A protein surface that mixes charged side chains, oily patches and the exposed backbone of a strand sets a binder several chemical problems at once. Polar groups that give up water need new partners, and nonpolar groups need a matching shape. The site considered here, on a universal stress protein from Thiothrix, is such a surface, built from helices, strands and loops. The binder is a nanobody. Every structure and binding outcome that follows is computed, and none has been measured.

Target sequence: MYRYQHLLAPIDFSNSSINVVQRARELAEMYDARLTLLHVLEDVPLGIEPFGESTSLMLNEELRNQQRENAEKQMQSLIQQLNLPLSVEPAIKEGFATDTILEFAQHKNIDLIVIAHSGKKGFLGFLGSTANAVVKATQCDVLVMRDHVA

Starting nanobody: QVQLVESGGGLVQAGGSLRLSCAASGRTLRDYSMGWFRQAPGKEREIVGAIIGGTTITYYADSVRGRVTISRDYAQNTVYLQMNSLKPEDTAVYYCAARGDGPNSELSSEGDYDYWGQGTQVTVSS

This is the structural model for those sequences.
């Protein structure tokens, strides 16, 4: 089996992330391929946070470090919860989601992206628009996973 | 040039604990993933666990999951492997290794690691 060698699963730690990771893991095992889990710490114009609106307007290195630490904790929790093998490598990058996913995929020679159809949380279904943009712009194969039916 | 030096090995009874250290010199390895590997007599070298470069995210092999913890001290340029509930089958030479970020890299692939220490012996008696 030679079609896929390195899969990428962009995740936002939503409820759909578990299903995306499990499917990507199954596919990676099927193809004897590597799998990278990517979380993008988004750069939003206003830096919206659940606390303090005045601190969101400033370039606050401490606040950014807290966001990074929280993402690392969530990634670690996911790895432990799913008992992910050492062949599954996590990555955390900063930037705009679509651009960062596409740049990462090119840099790491990703040949299949497994991504959730919709992000039901956050900024106006942000992950849903990300999936559409990735499908339109990427040069590799994309598997768009639908969430479980309500 | 980068040198990695392991220390903290020794003889311990089953059920005991050891803390291994891997001190780096020559340059900082902040963005390098750091792996701990081990090689028992007559066996192939195998990964024990790794800490992802630039993060606190750690992975562990199934054989040691729940019994080991990897941590990093950037100020001392040192990585630690805390081992608890040691078993005779943990007897091996333990190596630390550093891997840069590049295309097609894997945490468990020893061939992807750029720098290696000379190893420290851990012996677990029953």

Residues are numbered sequentially along each chain, without an antibody numbering scheme. In the starting model, the nanobody's CDR2 loop lies against the target's helical residues Glu72, Met75, Gln76 and Ile79 and reaches Pro90 on a strand. Its CDR3 loop meets the target's Arg34, Glu89 and Lys108. All substitutions are in the nanobody, and each candidate is made from, and compared with, the best design so far.

The first candidate has asparagine in place of Ile52, in CDR2, which is expected to weaken the complex greatly. Isoleucine rests against the nonpolar ring of the target's Pro90, and with asparagine the nanobody has no reliable placement. A polar amide is presumably a poor partner for that ring. The starting design stays.

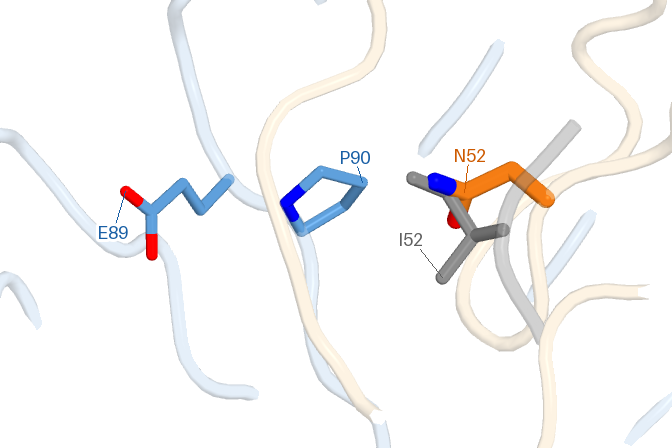
Asparagine in place of Ile52 near the target's Glu89 and Pro90, with the old side chain gray, the new one orange and target residues blue. Here and below, any dashes link polar atoms that lie close in one sampled model; some don't hold up in repeat predictions, and the text doesn't count them.

The candidate with glutamine in place of Thr58, in CDR2, and tyrosine in place of Leu107, in CDR3, is predicted to bind far worse. Thr58 hydrogen-bonds to the target's Gln76 through both backbone and side chain, while Leu107 lies against the target's Glu89. Both replacements are larger, and no dependable arrangement emerges to show which is responsible. Neither is kept.

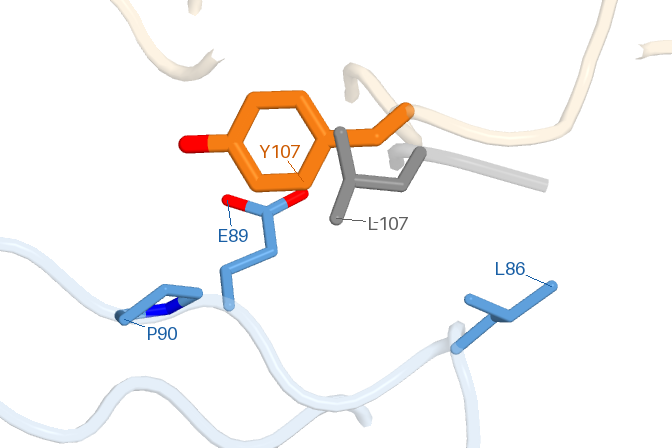
Tyrosine in place of Leu107, with the target's Leu86, Glu89 and Pro90.

For isoleucine in place of Thr56, in CDR2, computed binding is much weaker than that of the best design so far. Threonine forms backbone and side-chain hydrogen bonds with the target's Glu72. Isoleucine keeps the branched shape but lacks the hydroxyl, and the complex becomes uncertain, suggesting that the carboxylate needs this donor. Threonine stays.

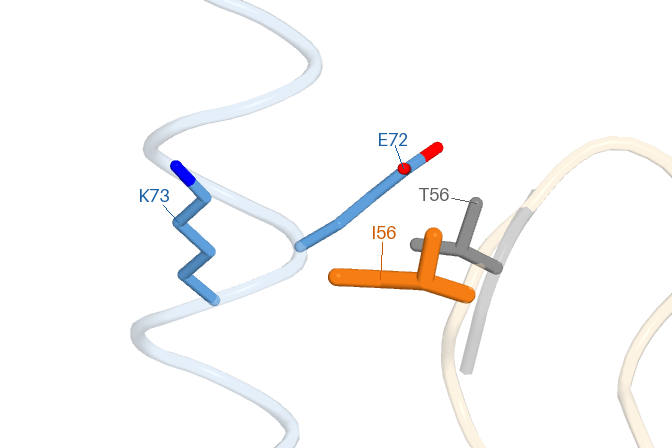
Isoleucine in place of Thr56, beside the target's Glu72 and Lys73.

Leucine in place of Ile57, also in CDR2, is expected to weaken the complex severely. Ile57 nestles among the target's Glu72, Met75, Pro90 and Ile92, spanning helix and strand. Leucine has the same atoms but branches one carbon farther out, and it yields no trustworthy binding geometry. The inference is that this patch selects for shape as well as oiliness, and isoleucine is retained.

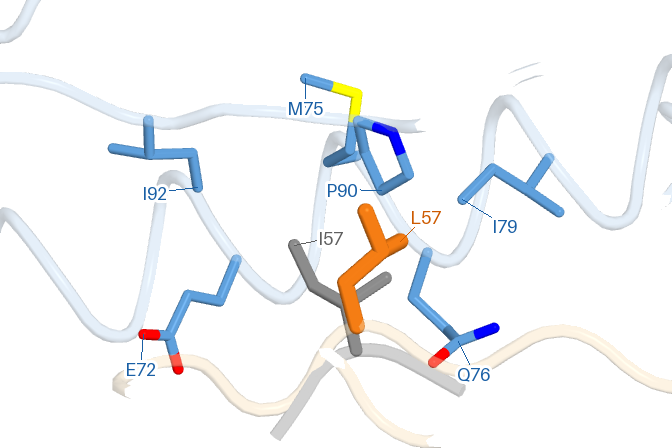
Leucine in place of Ile57, laid onto the earlier design's pose among the target's Glu72, Met75, Pro90 and Ile92.

The candidate with phenylalanine in place of Glu106 and methionine in place of Leu107, both in CDR3, is predicted to bind better. Glutamate lies against only the target's Arg34, whereas the aromatic ring spreads over His6, Arg34, Leu35, Ser87, Val88 and Glu89. Methionine keeps the contact with the target's Glu89, adds a backbone hydrogen bond to it and reaches Leu86.

Elsewhere in the loop, Asp101 gains a salt bridge to the target's Lys93 and a backbone hydrogen bond to His107, and the nanobody's Ser108 bonds to the backbone of the target's Leu86. Asn104 gives up its side-chain contacts with the target's Arg34. Broader coverage of the strands plausibly outweighs that loss, although the gain cannot be divided between the substitutions. Both are carried forward.

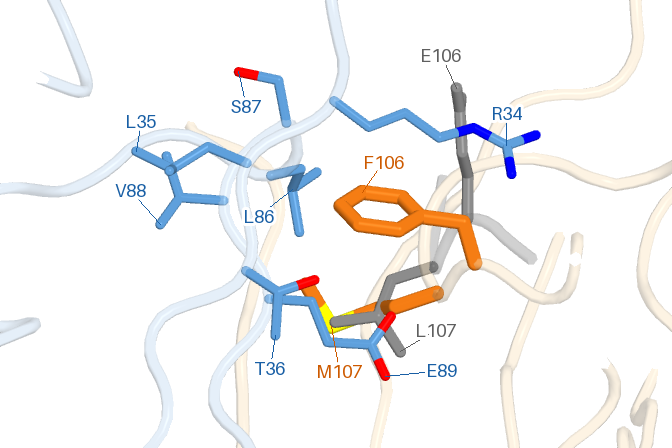
Phenylalanine in place of Glu106 and methionine in place of Leu107, with the target's Arg34, Leu35 and Leu86 through Glu89.

With glutamate in place of Ser105, in CDR3, modelled binding falls far below that of the best design so far. The serine's backbone hydrogen-bonds to the target's Lys108, and the variant finds no convincing position on the target. The new carboxylate may be repelled by the target's nearby Glu89. It is discarded.

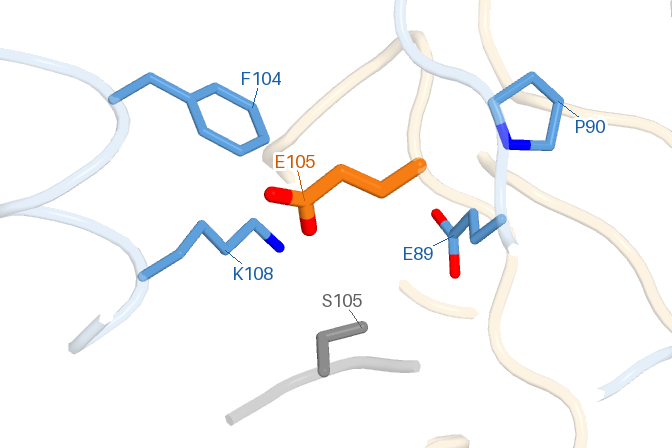
Glutamate in place of Ser105, laid onto the earlier design's pose near the target's Glu89, Pro90, Phe104 and Lys108.

Isoleucine in place of Phe106 is expected to weaken the complex greatly. Of the target surface covered by the ring, isoleucine reaches only Arg34. The nanobody's Ser108 also loses its hold on the target's Leu86, and Asp112 loses a salt bridge to the target's Arg34. Nonpolar character alone seems insufficient here, and the broad ring may also steady the surrounding loop. Phenylalanine remains.

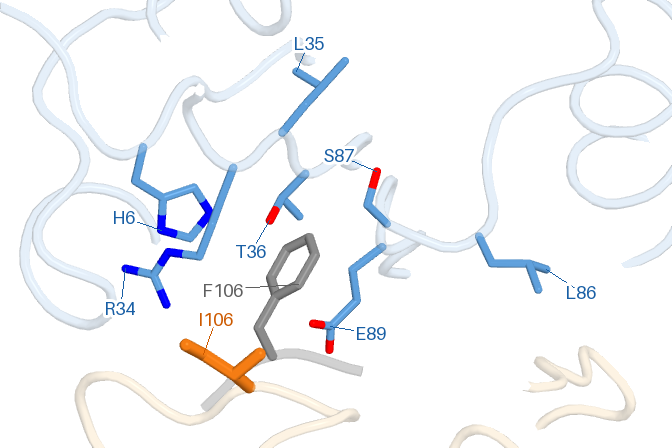
Isoleucine in place of Phe106, with the target's His6, Arg34, Leu35, Ser87 and Glu89.

The candidate with aspartate in place of Gly54, in CDR2, binds better according to the prediction. Glycine only grazes the target's Arg68 and Glu72, and aspartate only grazes Glu72, while the nanobody's Tyr59 loses its packing against the target's Val88. These contacts do not explain the improvement. Asp54 joins the best design so far.

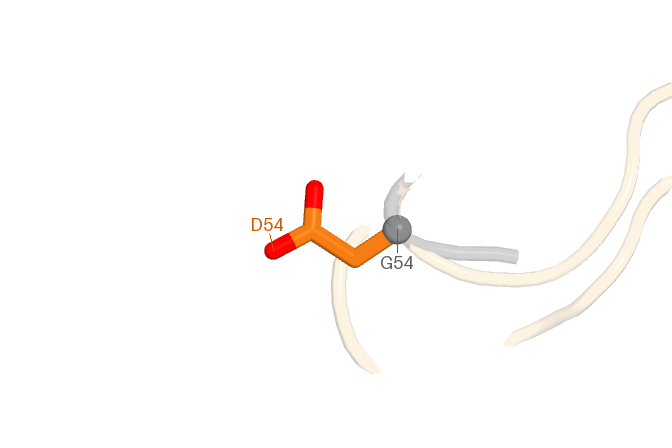
Aspartate in place of Gly54, with no target residue close enough to be drawn.

For asparagine in place of Tyr59, in CDR2, computed binding is stronger than that of the best design so far. Tyrosine lies against the target's Ile79, Pro85, Leu86 and Pro90 and hydrogen-bonds to the backbone of Val88. Asparagine keeps Ile79 and Leu86 and bonds to the backbone of Leu84 instead, while the nanobody's framework residue Ile47 regains contact with the target's Leu86. A smaller side chain may let this target loop settle closer while still offering its backbone a polar partner. Asn59 is carried forward.

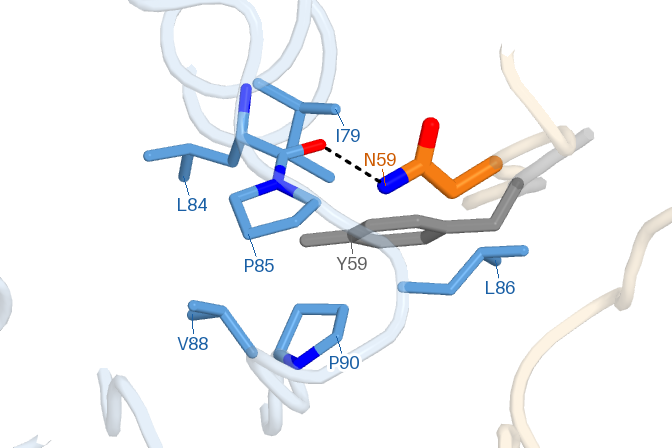
Asparagine in place of Tyr59, among the target's Ile79, Leu84, Pro85, Leu86, Val88 and Pro90.

Lysine in place of Ser105 together with isoleucine in place of Ser108, both in CDR3, is expected to leave binding about unchanged. Position 105 is peripheral in both models, and lysine merely brushes the target's Glu89. Isoleucine trades the serine's hydrogen bond to the target's Leu86 backbone for nonpolar contact with Leu86 and Ser87. The nanobody's Ser109 gains a hydrogen bond to the target's Arg34, but Asp112 loses its salt bridge there, and Phe106 slips off the target's Ser87 and Glu89. Gains and losses apparently cancel, and both serines stay.

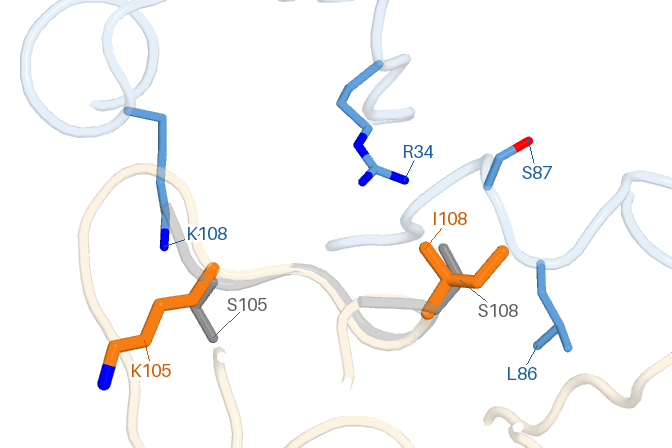
Lysine in place of Ser105 and isoleucine in place of Ser108, with the target's Arg34, Leu86, Ser87 and Lys108.

The candidate with lysine in place of Thr55, in CDR2, is predicted to bind far worse. Threonine sits against the target's Glu72, so a positive charge might seem suitable, yet the variant has no well-defined bound position. A long, flexible chain may be unable to reproduce the compact fit of threonine, which is kept.

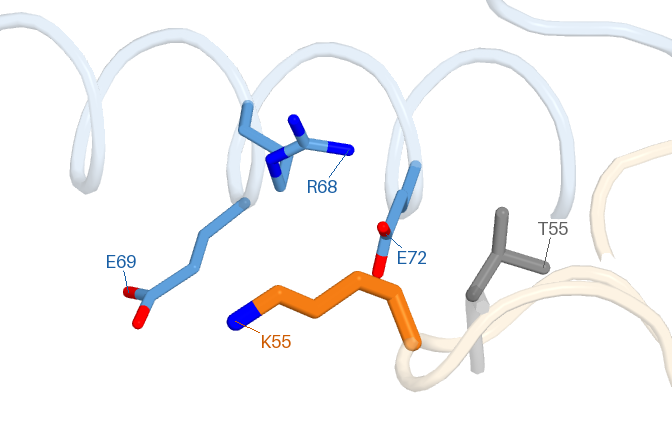
Lysine in place of Thr55, laid onto the earlier design's pose near the target's Arg68, Glu69 and Glu72.

With proline in place of Thr58, modelled binding is much weaker than that of the best design so far. Proline has neither a hydroxyl nor a backbone NH, and it constrains the chain. It probably cannot reproduce the threonine's hydrogen bonds to the target's Gln76, and no reliable complex is obtained. Thr58 stays.

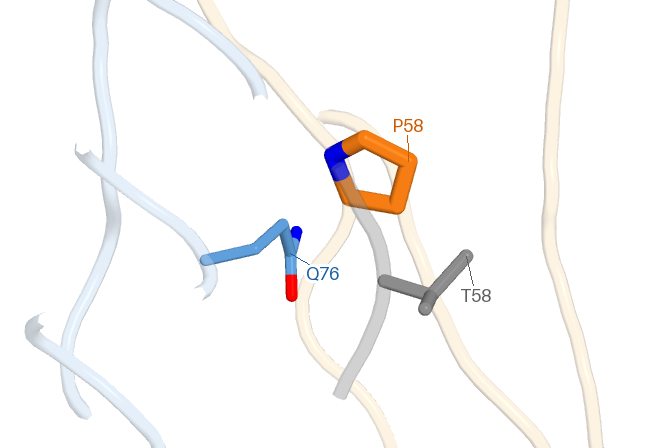
Proline in place of Thr58, beside the target's Gln76.

Phenylalanine in place of Gly102, in CDR3, is expected to weaken the complex sharply. The glycine's backbone hydrogen-bonds to the target's Lys108, which phenylalanine hardly reaches. Asp101 loses its salt bridge to the target's Lys93, and even Ile57, in CDR2, parts from the target's Pro90 and Ile92. The loop seems to need glycine's small size or backbone freedom to approach closely, so the ring is not adopted.

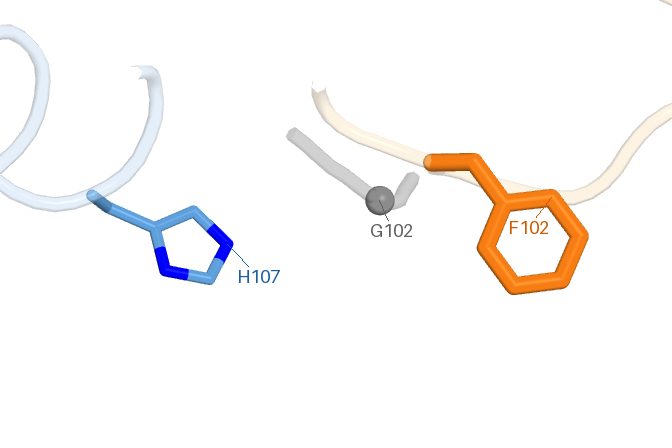
Phenylalanine in place of Gly102, next to the target's His107.

The candidate with glycine in place of Ile52 is predicted to bind much worse. Without a side chain, this position has no lasting contact with the target's Pro90. Asp54 gains a backbone hydrogen bond to the target's Arg68, while Ser108 loses its bond to the target's Leu86. Together with the asparagine result, this suggests that Pro90 needs nonpolar cover, and Ile52 remains.

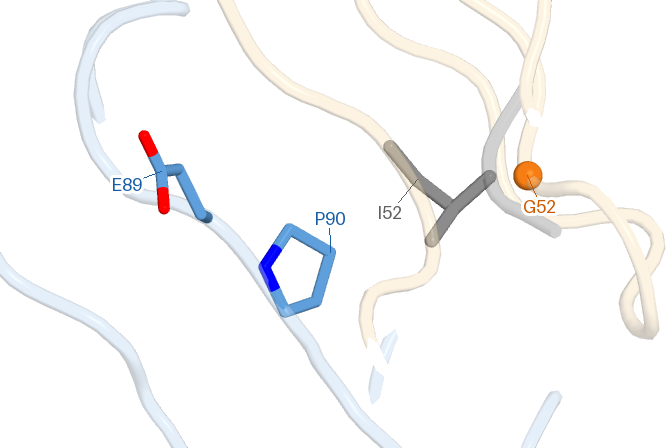
Glycine in place of Ile52, near the target's Glu89 and Pro90.

For glycine in place of Thr55 with phenylalanine in place of Ser109, in CDR3, computed binding is far weaker than that of the best design so far. Glycine gives up the contact with the target's Glu72, while phenylalanine leans on the target's Arg34, which serine only skims. The nanobody shifts: Ile52 and Ile57 leave the target's Pro90, and Thr56 loses its backbone bond to Glu72. New CDR3 contacts form with the target's Ala91 and Ile92, but Arg99 comes near the like charge of the target's Lys108. Either substitution could drive the shift, and neither is kept.

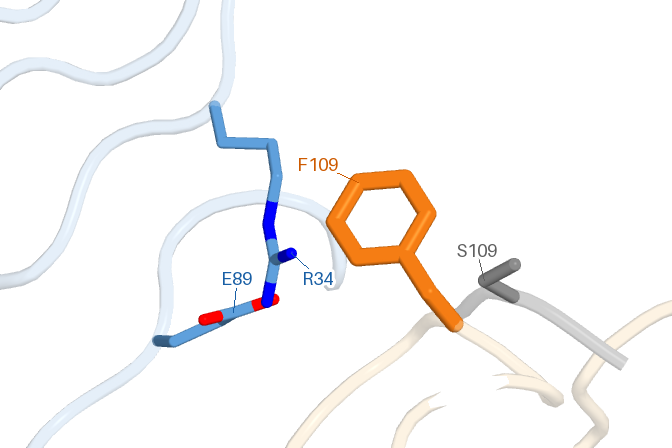
Phenylalanine in place of Ser109, with the target's Arg34 and Glu89.

Histidine in place of Ile57 is expected to weaken the complex greatly. A flat, polar ring replaces the branched hydrocarbon that fits among the target's Met75, Pro90 and Ile92, and the nanobody's placement becomes unreliable. As with leucine, a shape mismatch is likely, here compounded by polarity. Isoleucine stays.

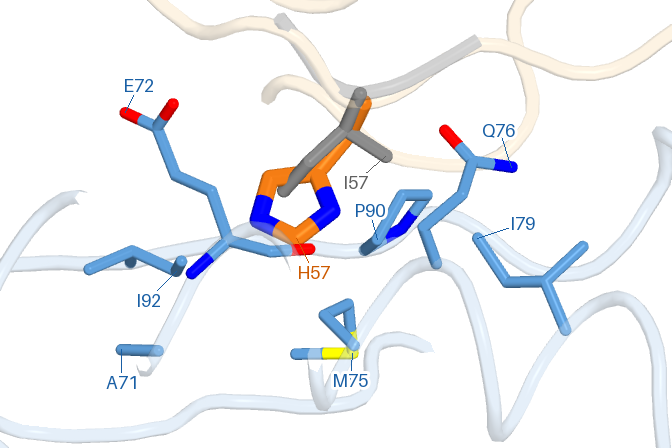
Histidine in place of Ile57, laid onto the earlier design's pose among the target's Glu72, Met75, Pro90 and Ile92.

The candidate with isoleucine in place of both Thr56 and Ser108 is predicted to bind far worse. Ile56 touches the target's Glu72 and Lys73 without the former hydrogen bonds, and Ile108 touches the target's Leu86 without bonding to its backbone. The nanobody moves, giving Arg65 and Phe106 new contacts but pulling Ile57 from the target's Pro90 and Ile92 and breaking the salt bridge from Arg99 to the target's Glu89. Ile56 is the likelier cause, since it was damaging alone and Ile108 was tolerated in another pairing. Neither is carried forward.

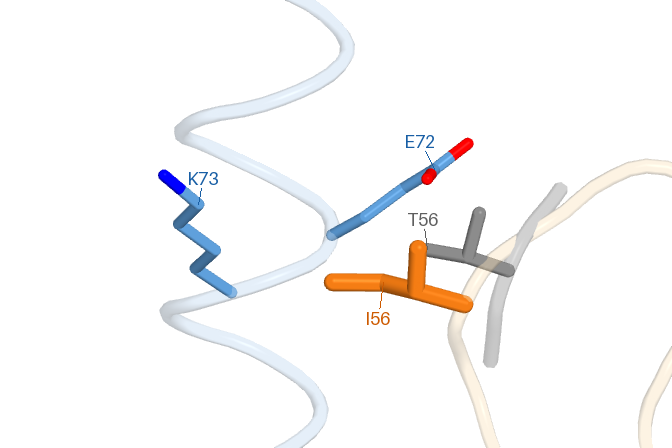
Isoleucine in place of Thr56, with the target's Glu72 and Lys73.

The best design overall carries aspartate in place of Gly54, asparagine in place of Tyr59, phenylalanine in place of Glu106 and methionine in place of Leu107. It is predicted to bind far better than the starting nanobody, and its interface is modelled with confidence.

Final nanobody: QVQLVESGGGLVQAGGSLRLSCAASGRTLRDYSMGWFRQAPGKEREIVGAIIGDTTITNYADSVRGRVTISRDYAQNTVYLQMNSLKPEDTAVYYCAARGDGPNSFMSSEGDYDYWGQGTQVTVSS

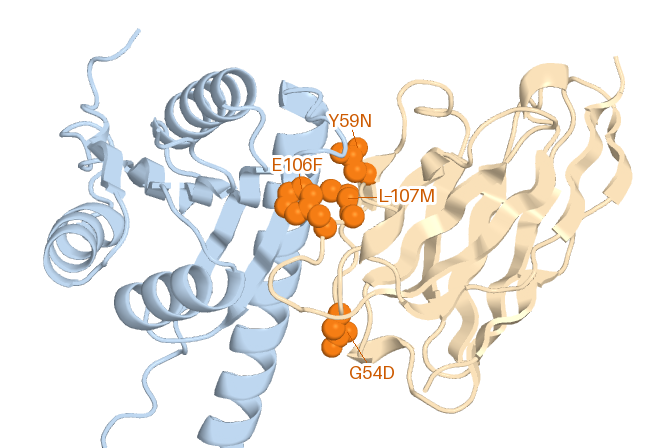
The whole final complex, with the target pale blue, the nanobody pale orange and the side chains that differ from the start as orange spheres.

Against this target, the predictions favor a closely fitted CDR2. Isoleucines at 52 and 57 cover the nonpolar patch around the target's Pro90, a compact threonine at 55 rests against Glu72, and threonines at 56 and 58 hydrogen-bond to Glu72 and Gln76. A small amide at 59 suits the target's Leu84 backbone, and aspartate is favored at 54 for reasons the contacts leave open.

In CDR3, the predictions favor a broad aromatic ring at 106 over the target's strands, accompanied by methionine at 107, and glycine at 102 beside the target's Lys108. The nanobody's Arg99, Asp101 and Asp112 supply complementary charges to the target's Glu89, Lys93 and Lys108, and Arg34, respectively, although none was itself varied. The changes to avoid are reshaping or removing the CDR2 isoleucines, taking hydroxyls from the threonines, adding bulk at 102, placing a negative charge at 105 and shrinking the ring at 106.